# Fitting a minibinder to a Woeseia protein

How can a small helical protein cover an oily surface without burying polar groups that have no partner? That is the problem posed by this site on the water stress and hypersensitive response domain-containing protein from Woeseia, where strands and helices rich in nonpolar side chains meet loops bearing arginines.

Target sequence: MSLLFSACASQGPAIESPVVEISSIELLELNLRRQTFRLHFDVANPNPFPLPVKSVQYTVFLESRQFASGETGSRFTVPARGESTFDISVDLDLMSTAASFASLLRSGTSRPIPYQVNGSVAVGIPFTPPLRFTQDGTILVR

Starting binder, 66 residues: MIIESKDPAAFLIRNNLRLLDILINPEGYENEEAAREAFEELMGRPYEEMEDEIDEFIEEFEEAQQ

Predicted complex (target, then binder):
């Protein structure tokens, strides 16, 4: 009879990743040369201790190609078992989007196109690697 | 301006892909006027104010395809 070794499989991490959601979008500039948005995020800290955030980086992929990315410019702290907000500005260039995605649009716009948001939260806790979050979905262009 | 959406990431992607789709696939619209109206709705500006910019964009895009 052997003792159970499943402790590794059933143990949660010492630091739980925050729950991050995009709550709204602010349009800052919209012309053919530049499309600038500010993404507003809600973040919840499931840990019983404050989570000092150094930065948040996120990347949006569309069919496995990078569509957009951004990073916070300032630090903040999410209270223990509490909530906070942060913003990330995103600059897009329609010509760069065309270079990456014109062929996808020409192959048809009637099918759902998968997207993925990957995020990384750098924390001010010693010996702690970045905490990750992700969101998946689909879009229809038309 | 703040945009309320139940899926903001989808909005970001769709908004920019729709702009591009109108510019490079105008044949997907009922006619030229329909394509212009769709573009005006997304950009929030009259089409005639953007004609030179649009022509430059299409010219640059077509040159980059070569």
């Amino acid at each position: 009879m052997s003792l159970l070794f499943s402790a590794c499989a059933s143990q949660g991490p010492a630091i739980e990743s925050p729950v991050v959601e995009i709550s709204s979008i602010e349009l800052l500039e919209l012309n053919l040369r530049r499309q600038t948005f500010r993404l507003h995020f809600d973040v919840a800290n499931p840990n019983p201790f404050p989570l000092p955030v150094k930065s948040v980086q996120y990347t949006v992929f569309l069919e496995s190609r990078q569509f957009a990315s951004g990073e916070t410019g300032s630090r903040f702290t999410v209270p223990a078992r509490g909530e906070s907000t942060f913003d990330i500005s995103v600059d897009l260039d329609l010509m760069s989007t065309a270079a990456s995605f014109a062929s996808l649009l020409r192959s048809g716009t009637s099918r759902p196109i998968p997207y993925q948001v990957n995020g990384s939260v750098a924390v001010g806790i010693p010996f702690t690697p970045p905490l990750r979050f992700t969101q998946d979905g689909t879009i229809l262009v038309r | 301006m703040i945009i309320e959406s139940k899926d903001p990431a989808a909005f970001l992607i769709r908004n920019n892909l729709r702009l591009l789709d109108i510019l490079i696939n105008p044949e997907g619209y009922e006619n030229e006027e329909a394509a212009r109206e769709a573009f005006e709705e997304l950009m929030g500006r009259p089409y005639e104010e953007m004609e030179d910019e649009i022509d430059e964009f299409i010219e640059e895009f077509e040159e980059a395809q070569q």

All structures and binding effects here are computed, not measured. Each design changes the binder and is compared with the template, the best design so far, which stays in place unless a replacement is stated.

## 1. F61Q

What does glutamine do in place of phenylalanine in binder helix 3?

Result: The change is predicted to impair binding. F61 lies against target M95, A98, A102 and R106, which Q61 only grazes. This mostly nonpolar patch probably suits a broad ring better than an amide.

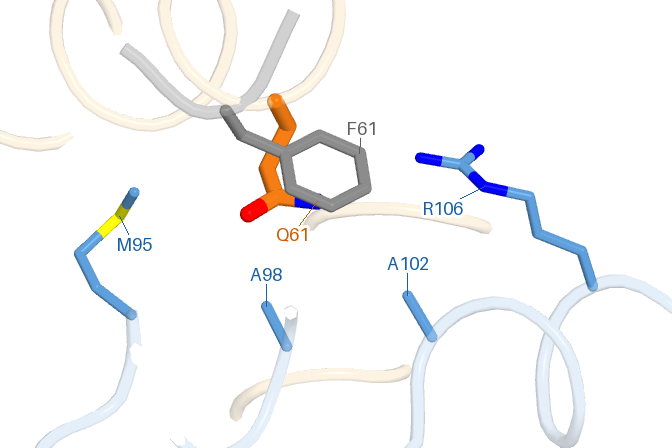
F61Q beside target M95, A98, A102 and R106, with the old side chain gray, the new one orange and target residues blue. Each close-up shows one of several predicted models, with close polar atoms joined by dashes; the text counts only contacts that most of the models share.

## 2. F11W

How does a larger aromatic ring fare in helix 1?

Result: F11W is expected to enhance affinity, and this design becomes the template. F11 rests on target I25, while W11 reaches both I25 and F37. The wider indole plausibly covers more of the nonpolar strand surface.

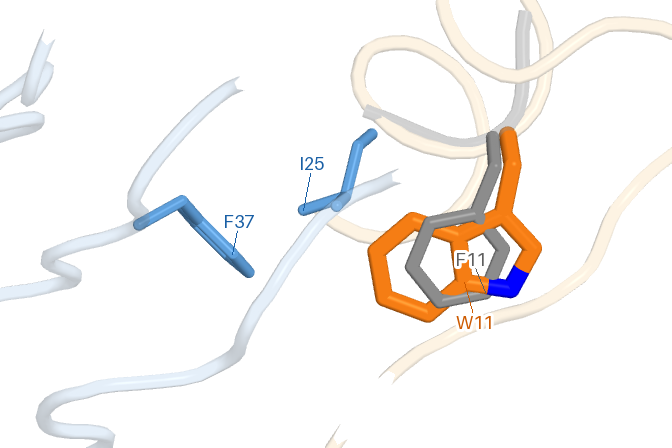
F11W with target I25 and F37.

## 3. M1G, N16T, D21E

What follows from changing the first residue and two polar positions in helix 1?

Result: The predicted effect is neutral. G1 keeps the backbone hydrogen bond to target L27, which needs no side chain. T16 retains target F67 and L92 but loses F37. E21 trades aspartate's contacts, including a salt bridge to target R142, for a hydrogen bond to T109. Gains and losses may cancel.

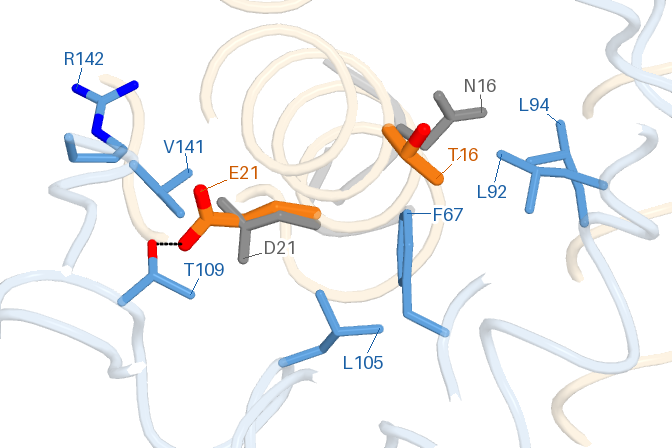
N16T and D21E near target F67, L92, T109 and R142.

## 4. L20N, L42Y, F57N

What happens with asparagines in helices 1 and 3 and a tyrosine in helix 2?

Result: The design is predicted to bind far more weakly, and it cannot be placed reliably on the target. In the template, L20 covers target T97, A98 and L105, F57 covers L94 and M95, and L42 only brushes L30. Making two nonpolar anchors polar is a likely cause, though no change is isolated.

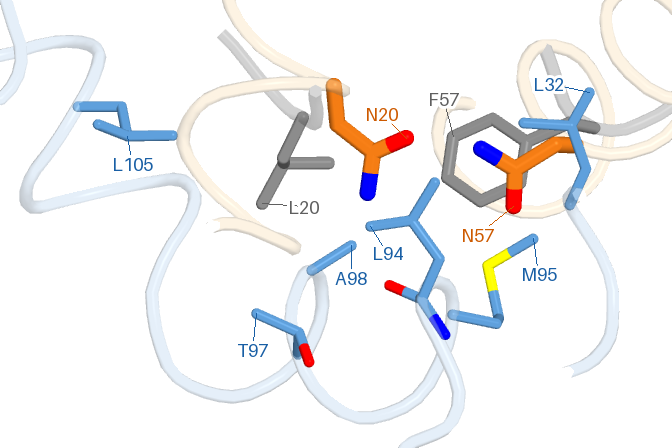
L20N and F57N, laid onto the template's pose, near target L94, M95, A98 and L105.

## 5. I2L, D21E, I54Y

How do changes in the opening loop, helix 1 and helix 3 combine?

Result: Together they are expected to reduce affinity. L2 loosens its contact with target E26, Y54 hardly meets target L32, and E21 loses the salt bridge to target R142. Any of these could contribute.

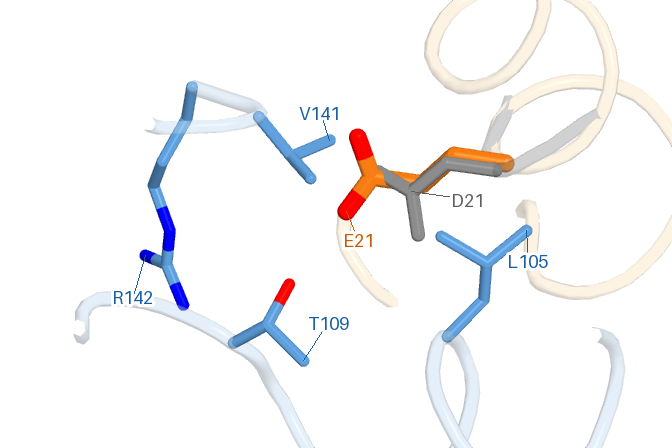
D21E near target L105, T109, V141 and R142.

## 6. I2L, L17F, R18M

What if I2L accompanies phenylalanine and methionine in helix 1?

Result: The predicted effect is negative. L2 shifts from target E26 to S24. F17 keeps leucine's partners and adds target F67, T97, L104 and L105, while M18 stays against target V141 but cannot hydrogen-bond to its backbone as arginine does. Broader contact alone does not ensure a better prediction.

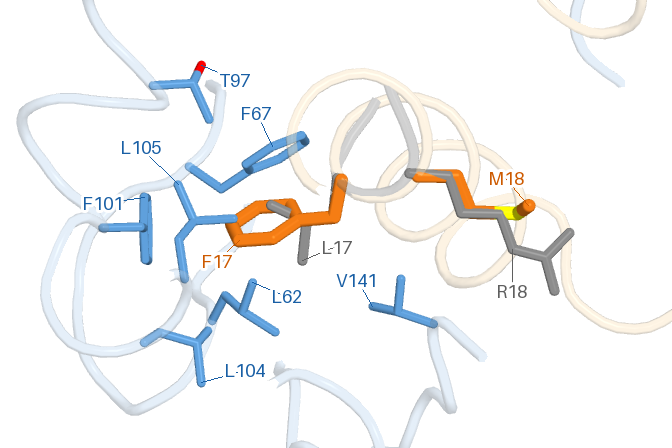
L17F and R18M among target L62, F67, F101, L105 and V141.

## 7. I13L, L23I, N25A

What comes of two isomer swaps in helix 1 and an alanine in the following loop?

Result: This combination is predicted to be deleterious. L13 keeps the same target neighbors, V60, L62, F67, Y115 and I139, and position 23 remains marginal. A25 gives up the hydrogen bond to the backbone of target L105, and binder G28 loses its bond to target R142. A looser loop is one possible explanation.

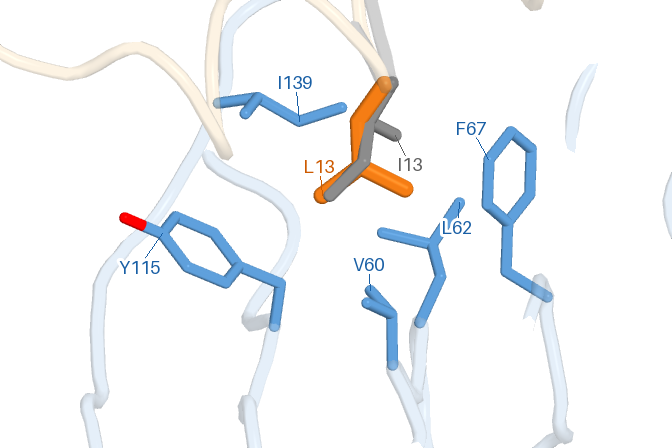
I13L among target V60, L62, F67, Y115 and I139.

## 8. A9N, A10I, L17H

How does helix 1 respond to replacing two alanines and a leucine?

Result: A large reduction in affinity is expected, and no dependable bound arrangement emerges. In the template, both alanines sit against target Y115, and L17 meets target L62, F101 and V141. Larger residues may crowd the tyrosine, and histidine may be too polar for leucine's surroundings.

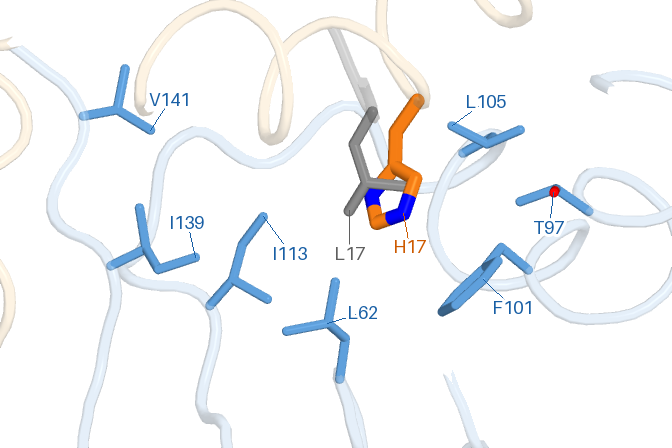
L17H near target L62, F101 and V141.

## 9. W11Y, I13M, E53W

What do tyrosine and methionine in helix 1 do alongside tryptophan in helix 3?

Result: They are predicted to impair binding severely. Y11 keeps target I25 but loses F37. M13 retains isoleucine's partners, though its flexible chain may fit them less snugly. W53 extends from target L32 to R33 and L94. The contacts alone do not explain so large a drop.

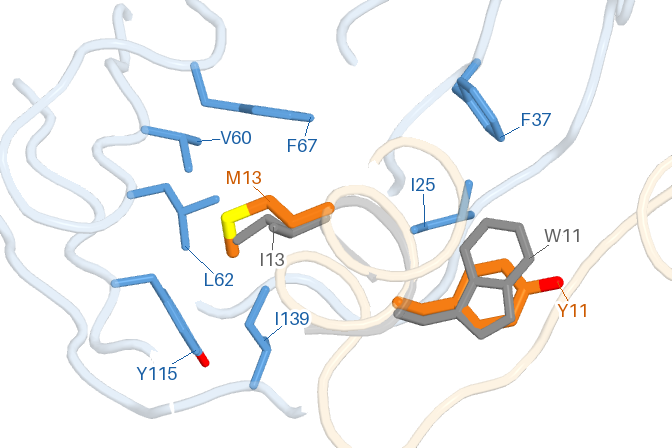
W11Y and I13M with target I25, F37, F67 and Y115.

## 10. M1T, R18Y, E60A

What follows from threonine at the start, tyrosine in helix 1 and alanine in helix 3?

Result: The design is predicted to bind more weakly. T1 preserves the backbone bond to target L27. Y18 loses arginine's hydrogen bond and close contact with target V141, and the short A60 scarcely reaches target M95. Either loss could matter.

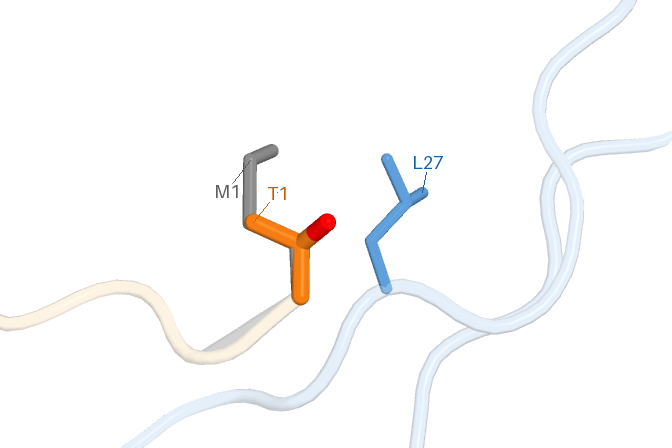
M1T beside target L27.

## 11. M1N, S5P, N15Y

How do two changes in the opening loop work with a tyrosine in helix 1?

Result: The set is predicted to improve binding, so all three changes enter the template. N1 keeps the backbone bond to target L27. Position 5 has no stable target contact before or after, though proline may stiffen the loop. N15 only skims target F37, whereas Y15 lies against L30 and F37. That added coverage is a plausible benefit, but the credit cannot be divided.

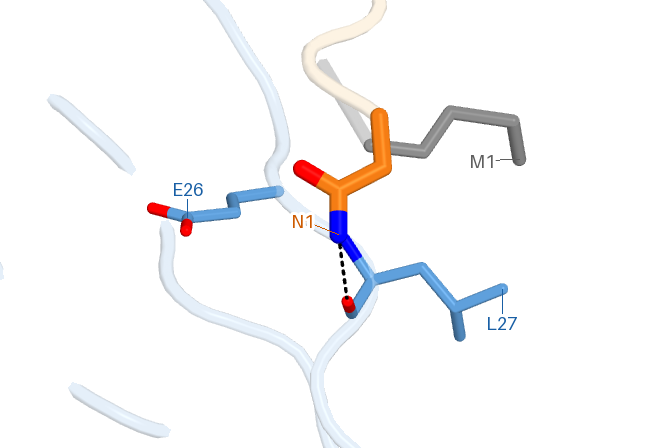
M1N beside target E26 and L27.

## 12. P8A, L12Y, R14K

What happens when three positions early in helix 1 change together?

Result: The predicted effect is strongly negative. A8 loses target I22. Y12 leaves target L39, reaching L30 and hydrogen-bonding to Q35, while K14 moves the backbone hydrogen bond from target L140 to R142. The binder shifts, and its opening loop loses its backbone pairing with target I25 and L27. Tyrosine's bulk may drive this displacement.

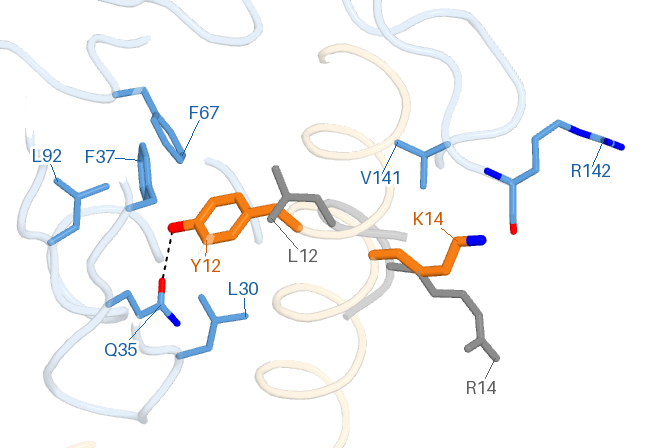
L12Y and R14K near target Q35, F37 and R142, with the old binder laid onto the new pose.

## 13. A64L

What does leucine do near the end of helix 3?

Result: It is predicted to be neutral. A64 has no lasting target contact, and L64 reaches target A99. This peripheral contact probably buries too little surface to matter.

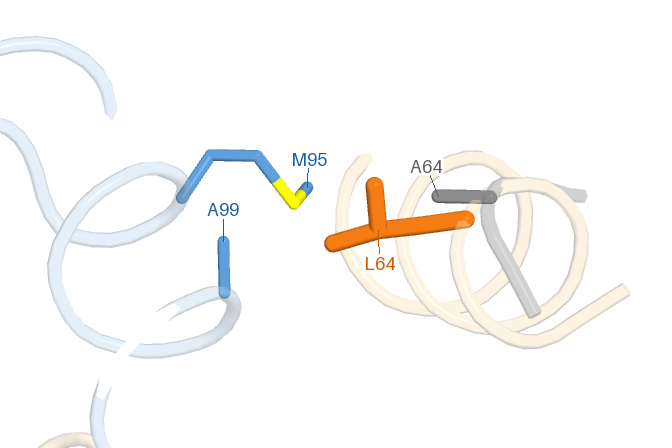
A64L near target M95 and A99.

## 14. N25V

How does valine fare in the loop after helix 1?

Result: N25V is expected to reduce affinity. V25 touches target L105 and R106 but lacks asparagine's hydrogen bond to the L105 backbone, and binder I24 also loses L105. As with alanine here, the missing amide may be the cost.

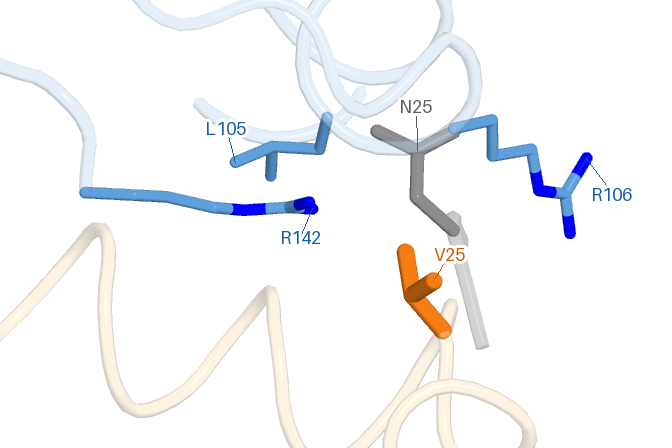
N25V near target L105, R106 and R142.

## 15. D21E

What does lengthening this helix 1 acid do on its own?

Result: The change is predicted to be deleterious. E21 keeps the salt bridge to target R142 and adds a hydrogen bond to T109, but loses close contact with L105 and V141. The shorter aspartate seems to fit this space better.

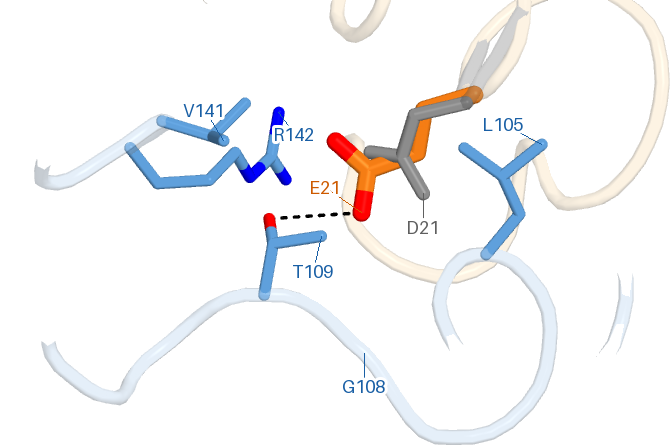
D21E with target L105, T109, V141 and R142.

## 16. D21E, N25V, A64L

What happens when the previous three changes are combined?

Result: Affinity is expected to stay about the same. E21 and V25 make the contacts they make singly, while L64 now meets target M95 and binder L17 gains target L105. These may offset the individual penalties, but the contacts do not settle why. Single effects need not add up.

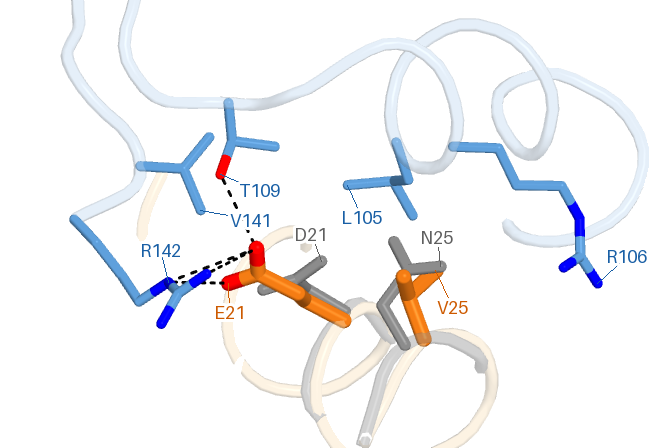
D21E and N25V near target L105, R106, T109 and R142.

## 17. N16H

How does histidine compare with asparagine midway along helix 1?

Result: The predicted effect is neutral. H16 keeps target F67 and L92, gives up F37, reaches D93 and L94, and hydrogen-bonds to Q35 and T97. Meanwhile binder L17 loses target F101, and binder D21 loses target L105. The new bonds may only repay those losses and the cost of shedding water.

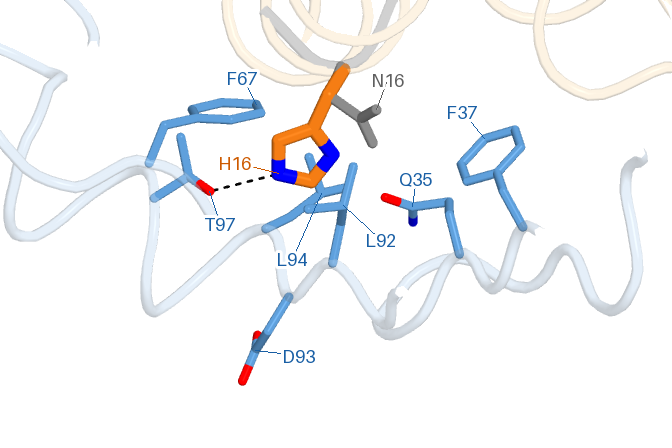
N16H among target Q35, F37, F67, L92 and T97.

## The resulting design

The best design is number 11, carrying M1N, S5P, F11W and N15Y. It is predicted to bind more tightly than the starting binder, with a confidently modelled interface.

Final sequence: NIIEPKDPAAWLIRYNLRLLDILINPEGYENEEAAREAFEELMGRPYEEMEDEIDEFIEEFEEAQQ

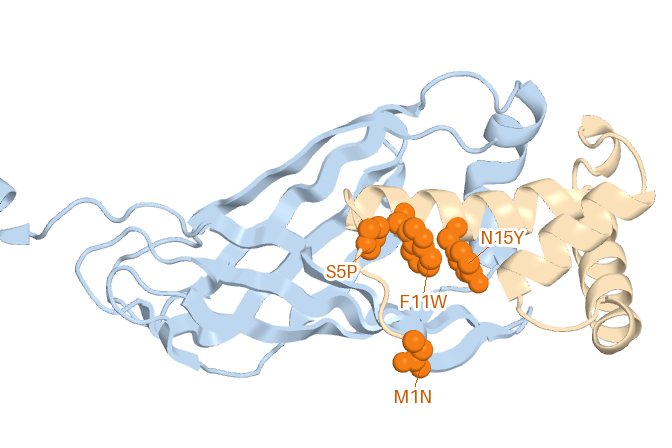
The whole final complex, with the target pale blue, the binder pale orange and side chains that differ from the start as orange spheres.

## What this target wants

The predictions favor a nonpolar face on binder helix 1. W11 spans target I25 and F37, with Y15 covering L30 and F37, while L12, I13, L17 and L20 supply aliphatic contacts and A9 and A10 fit against target Y115. In helix 3, F57 and F61 cover the target helix around M95. Of these positions, only 11 and 61 are tested singly.

Around this core, the predictions favor short polar side chains: D21 for the salt bridge to target R142, and N25 for the backbone of target L105. The opening loop pairs through its backbone with target I25 and L27. Binder positions 1, 16 and 64 appear more tolerant.

The predictions disfavor making nonpolar anchors polar and, less certainly, adding bulk at binder positions 9, 10 and 12 or replacing R18. An extra contact is no guarantee of predicted gain, especially when it displaces an existing one.